Engineer: The target is the S1 motif domain of Aquifex aeolicus polyribonucleotide nucleotidyltransferase: GAVYKGTITRVEPYGVFVELWPGKIGLLHVSKMAEPVRSATEKYKVGEEIIVKVLDLDELGRPRFTTIGIE

The starting antibody Fv, numbered sequentially along each chain, is: VH: EVQLVESGGGLVQPGGSLRLSCAASGFTLRKSFMNWVRQAPGKGLEWVGEIAGKKPSPTTHYAESVKGRFTISRDDSKNSLYLQMNSLKTEDTAVYYCARLELGVREDEDPENYTDPWGQGTTVTVSS VL: DIVMTQTPLSLSVTPGQPASISCKSSQSLVEGYGITYLNWVLQKPGQSPQRLIYELSKRLSGVPDRFSGSGSGTDFTLKISRVEAEDVGVYYCMQSLEGYTFGQGTKLEIK

Predicted complex (target, then binder):
Amino acid sequence: GAVYKGTITRVEPYGVFVELWPGKIGLLHVSKMAEPVRSATEKYKVGEEIIVKVLDLDELGRPRFTTIGIE
Amino acid sequence: EVQLVESGGGLVQPGGSLRLSCAASGFTLRKSFMNWVRQAPGKGLEWVGEIAGKKPSPTTHYAESVKGRFTISRDDSKNSLYLQMNSLKTEDTAVYYCARLELGVREDEDPENYTDPWGQGTTVTVSS
Amino acid sequence: DIVMTQTPLSLSVTPGQPASISCKSSQSLVEGYGITYLNWVLQKPGQSPQRLIYELSKRLSGVPDRFSGSGSGTDFTLKISRVEAEDVGVYYCMQSLEGYTFGQGTKLEIK
Repeated sequence: GAVYKGTITRVEPYGVFVELWPGKIGLLHVSKMAEPVRSATEKYKVGEEIIVKVLDLDELGRPRFTTIGIE
Repeated sequence: EVQLVESGGGLVQPGGSLRLSCAASGFTLRKSFMNWVRQAPGKGLEWVGEIAGKKPSPTTHYAESVKGRFTISRDDSKNSLYLQMNSLKTEDTAVYYCARLELGVREDEDPENYTDPWGQGTTVTVSS
Repeated sequence: DIVMTQTPLSLSVTPGQPASISCKSSQSLVEGYGITYLNWVLQKPGQSPQRLIYELSKRLSGVPDRFSGSGSGTDFTLKISRVEAEDVGVYYCMQSLEGYTFGQGTKLEIK
């Protein structure tokens, strides 16, 4: 549920990987974006800063993010 | 109550143009993944195109069969979706549906109330 | 473009019996994170289409649990465990990975 400012380190059609601090990287999947898009490459670039909310952690302890409810 | 209502269908000659409208009520179009889907007489369903995202730069995508001839647009103040059809061909004859087709259930939606509204359709006939 | 191929195109079933519809895609529908973008749509006679299944096996609200979807990256199946009269209509598989593409449809009728 926590909200962080992170930096996009990788963009894939299915989502963007966001680094909160060195070594802490999670996924913002397209289905969890406040602005609906077919592909994340249409909206985001590596190096952009983005505000995200932590939904939960995956099997490996990596955060999964959302921007729904933030903007 | 969630509703979609199409209008603007009719008879048009090949090479002509026609503009379809889809009025939405009960939800906000600009926050939705909106689509046009068509069905030729006696045939199956065919996706036409989609629009999603915020103004001023919503993202659109089209089926190859209509690319360059059809344009999807949205008027957020009227909560309405449009399909501008140019250079019409006889194979464009179909019932045209507007539909909300999301890629998945969004985080702040209740999955038990998640629905895919479709309109009733409007008929376009392209005939010489 | 991704091509979706359904079999059979027509199916006649005795009420209470199971039904199975197959769908094949020309390429994998699994996106890089692991979600499979395969959907099933039903169009009942005289009605607009309605989606039954999204993300391979997830039912939309109000869809009975006698409907189940399964499959791999290119081979998919919709099963109806016990067909009822209200299940009559045309069933389409639909990919949602790159735009949307429908199969040809399978008409389900009651014997």

Analyst: All structures and outcomes here are computed, not measured.

Engineer: How do VH A52F, L103Q and R106W with VL G99E affect binding?

Analyst: Predicted binding weakens. Originally, VH Ala52 meets target Pro36, VH Arg106 meets target Ala34 and Ile68, and VH Leu103 and VL Gly99 engage target Arg38. The variant cannot be placed reliably, so the cause is unclear.

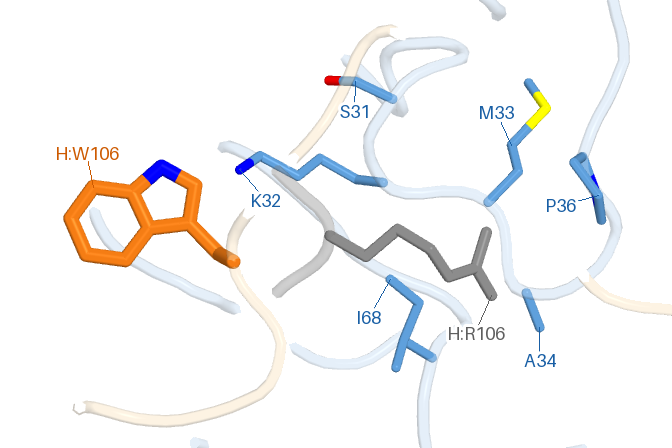
VH R106W overlaid on the earlier pose near target Ala34 and Ile68, with the old side chain gray, the new orange and the target blue. In every panel, a dashed line is a polar contact in that particular model; some don't hold up in repeat predictions, and the text doesn't count them.

Engineer: True or false: VH G53M with VL Y33H strengthens binding.

Analyst: False; predicted binding gets far weaker, with no dependable pose. VH Gly53 makes a backbone hydrogen bond with target Pro36, and VL Tyr33 rests against target Tyr14, Leu27 and His29. Either swap might disturb that fit.

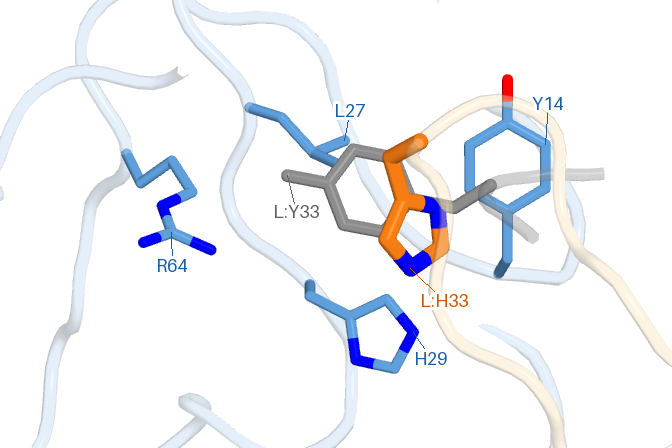
VL Y33H beside target Tyr14, Leu27 and His29.

Engineer: Can I order VH F33V, A52F and R106Y with VL Y33T without losing binding?

Analyst: No, expect a steep drop. Two contacting rings go, including VH Phe33 against target Val37 and Arg38. What replaces those contacts is unknown because the pose is uncertain.

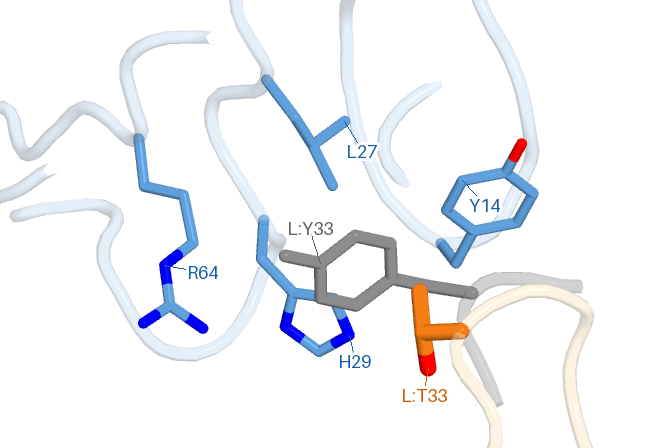
VL Y33T overlaid on the earlier pose near target Tyr14 and His29.

Engineer: What is the impact of VH R106T with VL S96E?

Analyst: Predicted binding falls sharply. Threonine may be too short for arginine's hydrogen bond to the target Ala34 backbone, but without a trustworthy pose neither swap can be blamed.

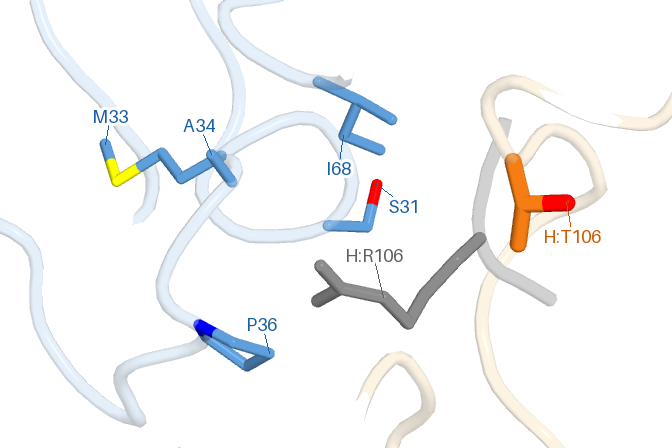
VH R106T near target Ala34 and Ile68.

Engineer: True or false: VH E107R with VL Y33A strengthens binding.

Analyst: True, predicted binding improves, making this the current lead. VH 107 trades a salt bridge with target Lys32 for one with Asp56 and keeps touching Leu55, though it leaves Ile68 and nears the like-charged Arg64. VL Ala33 retains only target Tyr14. Either swap could carry the gain.

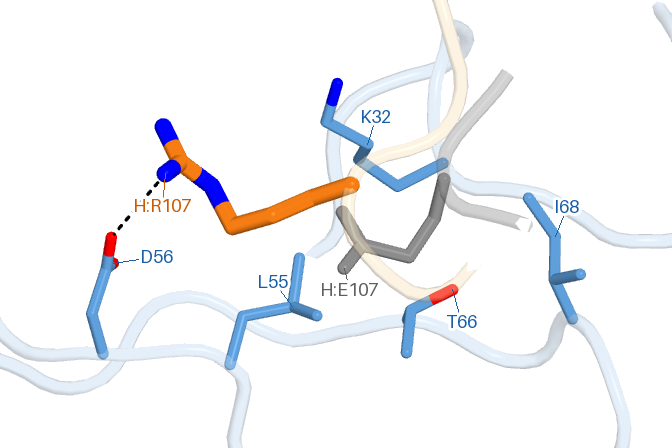
VH E107R among target Lys32, Leu55 and Asp56.

Engineer: Can I add VH D108Y and VL Y100N without losing binding?

Analyst: No, binding is expected to drop. In the current lead, VH Asp108 pairs with target Lys53 and lies against Ile68. Uncharged tyrosine loses that salt bridge, and hydrogen bonds to target Lys32 and Lys43 disappear elsewhere. VL 100 only grazes target Arg38 either way.

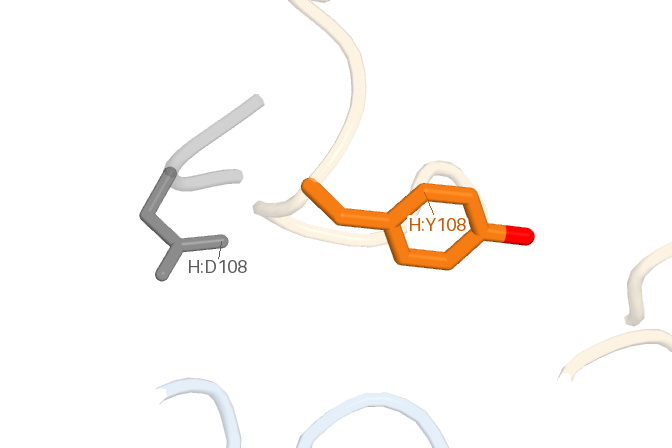
VH D108Y, with the old binder overlaid on the new pose and no target residue close enough to draw.

Engineer: What do VH F33W and R106H do to binding?

Analyst: Computed binding decreases greatly, and no reliable pose emerges. Tryptophan might crowd target Val37 and Arg38, where phenylalanine fits, or histidine might miss arginine's contact with target Ile68.

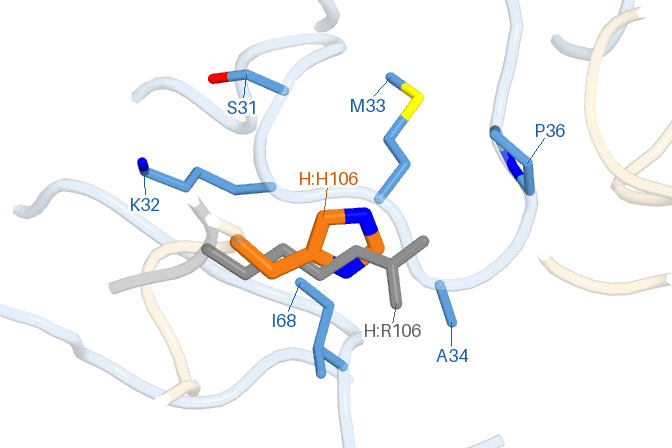
VH R106H overlaid on the earlier pose near target Ala34 and Ile68.

Engineer: True or false: VH R107W and D108M with VL S96E and L97W strengthen binding.

Analyst: False; modelled binding is much weaker. Both VH positions lose steady contact, including salt bridges to target Asp56 and Lys53. The VL positions meet target Arg38 as before, which suggests the damage lies in the VH loop.

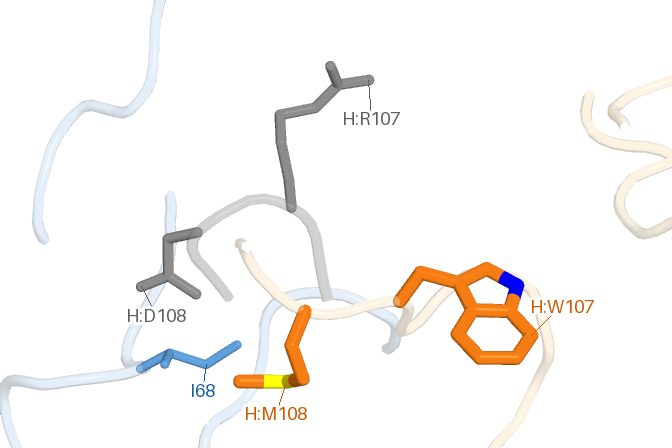
VH R107W and D108M near target Ile68, with the old binder overlaid on the new pose.

Engineer: Can I order VL E31D and I35V without sacrificing binding?

Analyst: Yes, binding is predicted to improve, and both join the current lead. VL Asp31 still touches target Tyr14 and hydrogen-bonds to His29, while VL Val35 stays against that histidine. Shorter side chains may fit more neatly, but several polar contacts vanish elsewhere, so the contacts don't explain the gain.

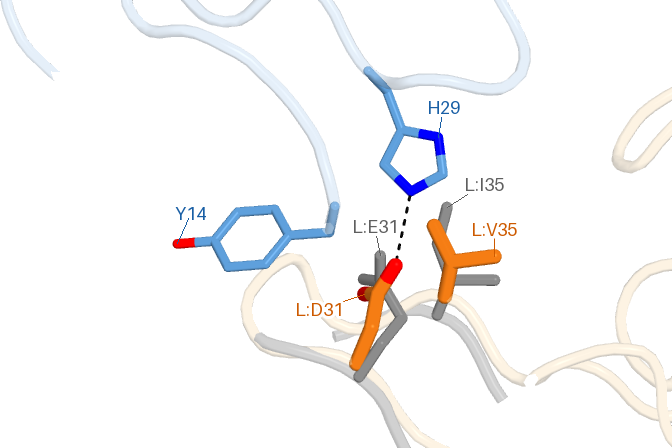
VL E31D and I35V beside target Tyr14 and His29.

Engineer: Identify the impact of VH K54Y with VL A33Y, V35Y and L97R.

Analyst: Predicted binding decreases. VH Tyr54 adds a backbone hydrogen bond to target Glu35, the VL tyrosines extend to target Leu27, Ser31 and Arg64, and VL 97 stays peripheral. The added contacts leave the loss unexplained.

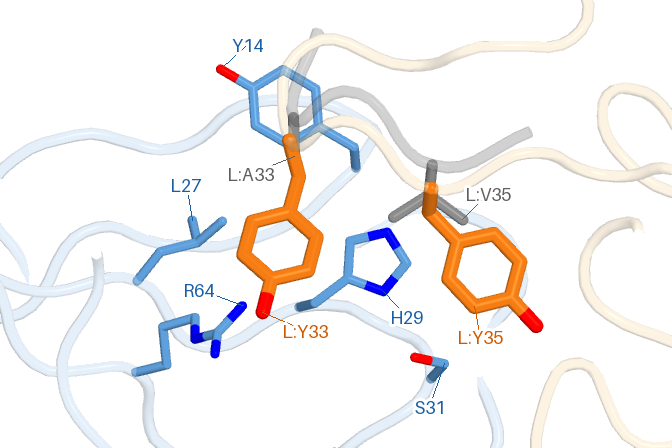
VL A33Y and V35Y near target Tyr14, His29 and Ser31.

Engineer: True or false: VH R30H, K31V and E50Q with VL V35S strengthen binding.

Analyst: False; computed binding is far weaker. Neutral VH Gln50 loses glutamate's salt bridge to target Arg38, and VL Ser35 gives up most of valine's contact with target His29. Both plausibly matter more than VH 30 and 31, which only brush the target.

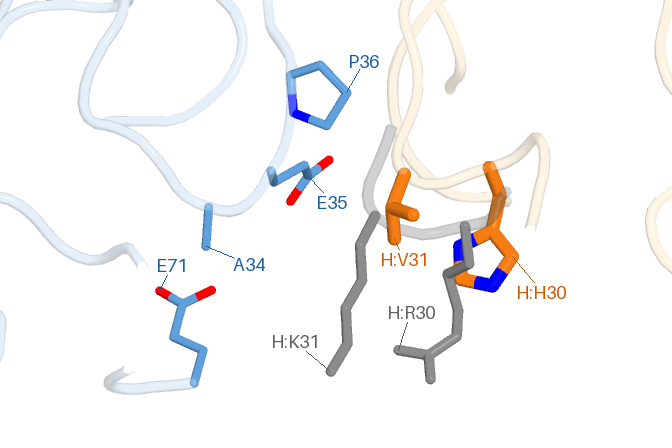
VH K31V and R30H near target Ala34 and Pro36.

Engineer: Can I order VH F33Y with VL Y37N and keep binding?

Analyst: No, expect it to drop. VH Tyr33 keeps the ring against target Pro36, Val37 and Arg38 and adds a hydrogen bond to that arginine. However, VL Asn37 loses tyrosine's hydrogen bond to target His29, probably for lack of reach, and that may outweigh the addition.

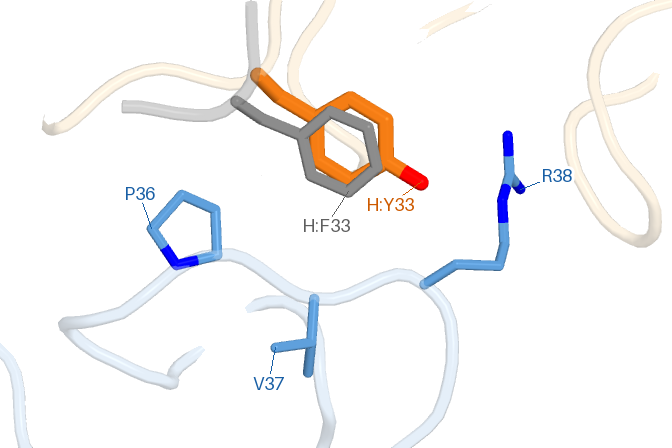
VH F33Y beside target Pro36, Val37 and Arg38.

Engineer: How do VH E50N and E102A with VL D31G and G32A affect binding?

Analyst: Predicted binding falls steeply. This round removes the acids that bond to target Arg38 and His29, VH Glu50 and VL Asp31, while the other two positions have little contact to lose. The pose is uncertain, so the lost acids are only suspects.

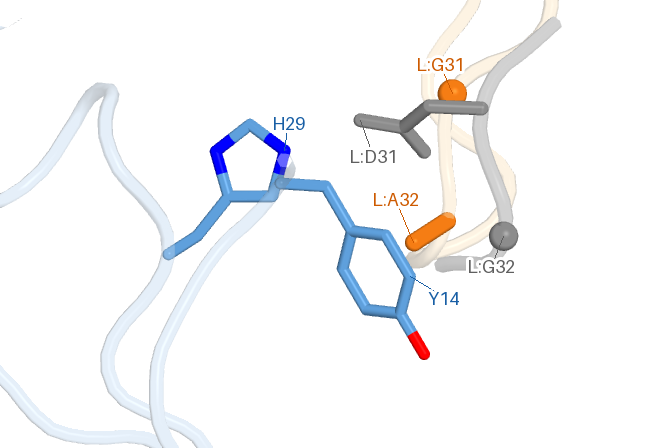
VL G32A and D31G overlaid on the earlier pose near target Tyr14 and His29.

Engineer: True or false: VH D108H with VL E55T strengthens binding.

Analyst: False; predicted binding is essentially unchanged, so the current lead stays. VH His108 settles against target Leu55, Thr66 and Ile68, where aspartate now only skims Ile68. VL Thr55 loses a faint contact with target Ser31. The extra packing brings no evident net benefit.

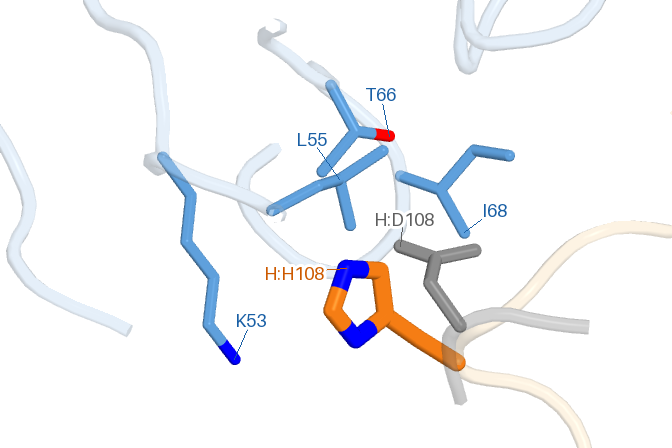
VH D108H near target Leu55, Thr66 and Ile68.

Engineer: Can I safely order VH F33I and E109Y with VL A33W and V35N?

Analyst: No, a large loss of binding is predicted. VH Ile33 lets go of target Val37 and Arg38, perhaps for lack of a broad ring, and VH Tyr109 leaves target Ile68. VL Trp33 shifts from target Tyr14 toward Phe17 and Leu27, while VL Asn35 hardly reaches target His29.

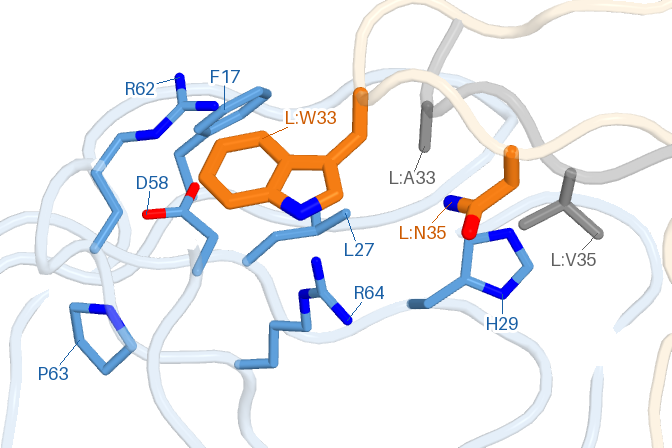
VL A33W and V35N near target Phe17, Leu27 and His29.

Engineer: What is the impact of VH A52L and R107V with VL S96D and Y100N?

Analyst: Predicted binding increases, and this becomes the current lead. VH Leu52 reaches target Val37 as well as Pro36. VH Val107 rests on target Leu55 and Ile68, replacing an arginine that by now has no steady partner. The VL contacts with target Arg38 are unchanged. Better hydrophobic packing may outweigh the lost hydrogen bond from VH Gly53 to target Pro36, but no swap is isolated.

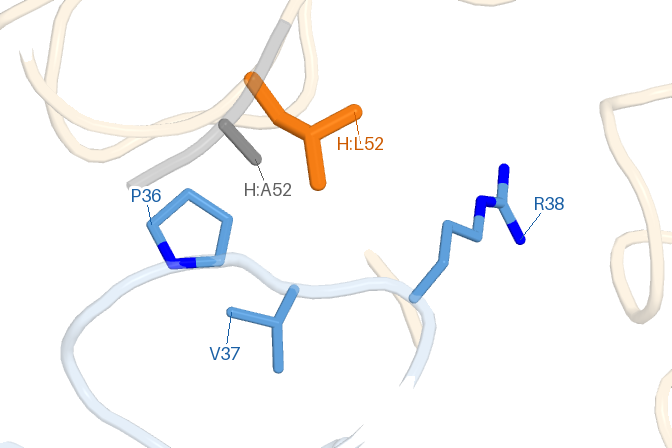
VH A52L beside target Pro36, Val37 and Arg38.

Engineer: Which design is best overall?

Analyst: The current lead, with a confidently modelled interface and far better predicted binding than the start. It carries VH A52L and E107V with VL E31D, Y33A, I35V, S96D and Y100N: VH: EVQLVESGGGLVQPGGSLRLSCAASGFTLRKSFMNWVRQAPGKGLEWVGEILGKKPSPTTHYAESVKGRFTISRDDSKNSLYLQMNSLKTEDTAVYYCARLELGVRVDEDPENYTDPWGQGTTVTVSS VL: DIVMTQTPLSLSVTPGQPASISCKSSQSLVDGAGVTYLNWVLQKPGQSPQRLIYELSKRLSGVPDRFSGSGSGTDFTLKISRVEAEDVGVYYCMQDLEGNTFGQGTKLEIK

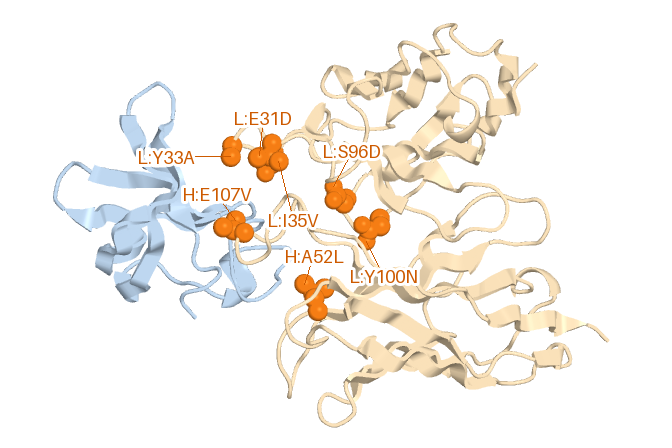
The final complex, with the target pale blue, the binder pale orange and side chains that differ from the start as orange spheres.

Engineer: What does this target want from a binder?

Analyst: Every round combines swaps, so preferences at single positions are inferences. Around target Pro36, Val37 and Arg38, the predictions favor a phenyl ring at VH 33, an aliphatic leucine at VH 52 and an acid at VH 50. The backbones of VL 96 and 99 also hold that arginine.

At target Tyr14 and His29, they favor compact VL Asp31, Ala33 and Val35, with VL Tyr37 reaching in to hydrogen-bond. At target Leu55 and Ile68, they favor a small hydrophobic residue at VH 107, beside VH Asp108.

Designs fare worse in the predictions when they neutralize VH Glu50, replace VH Phe33 or Arg106, or put polar or bulky residues at VL 35. Large aromatics added around the interface are also best avoided, since even when they add contacts, the designs carrying them are predicted to bind more weakly.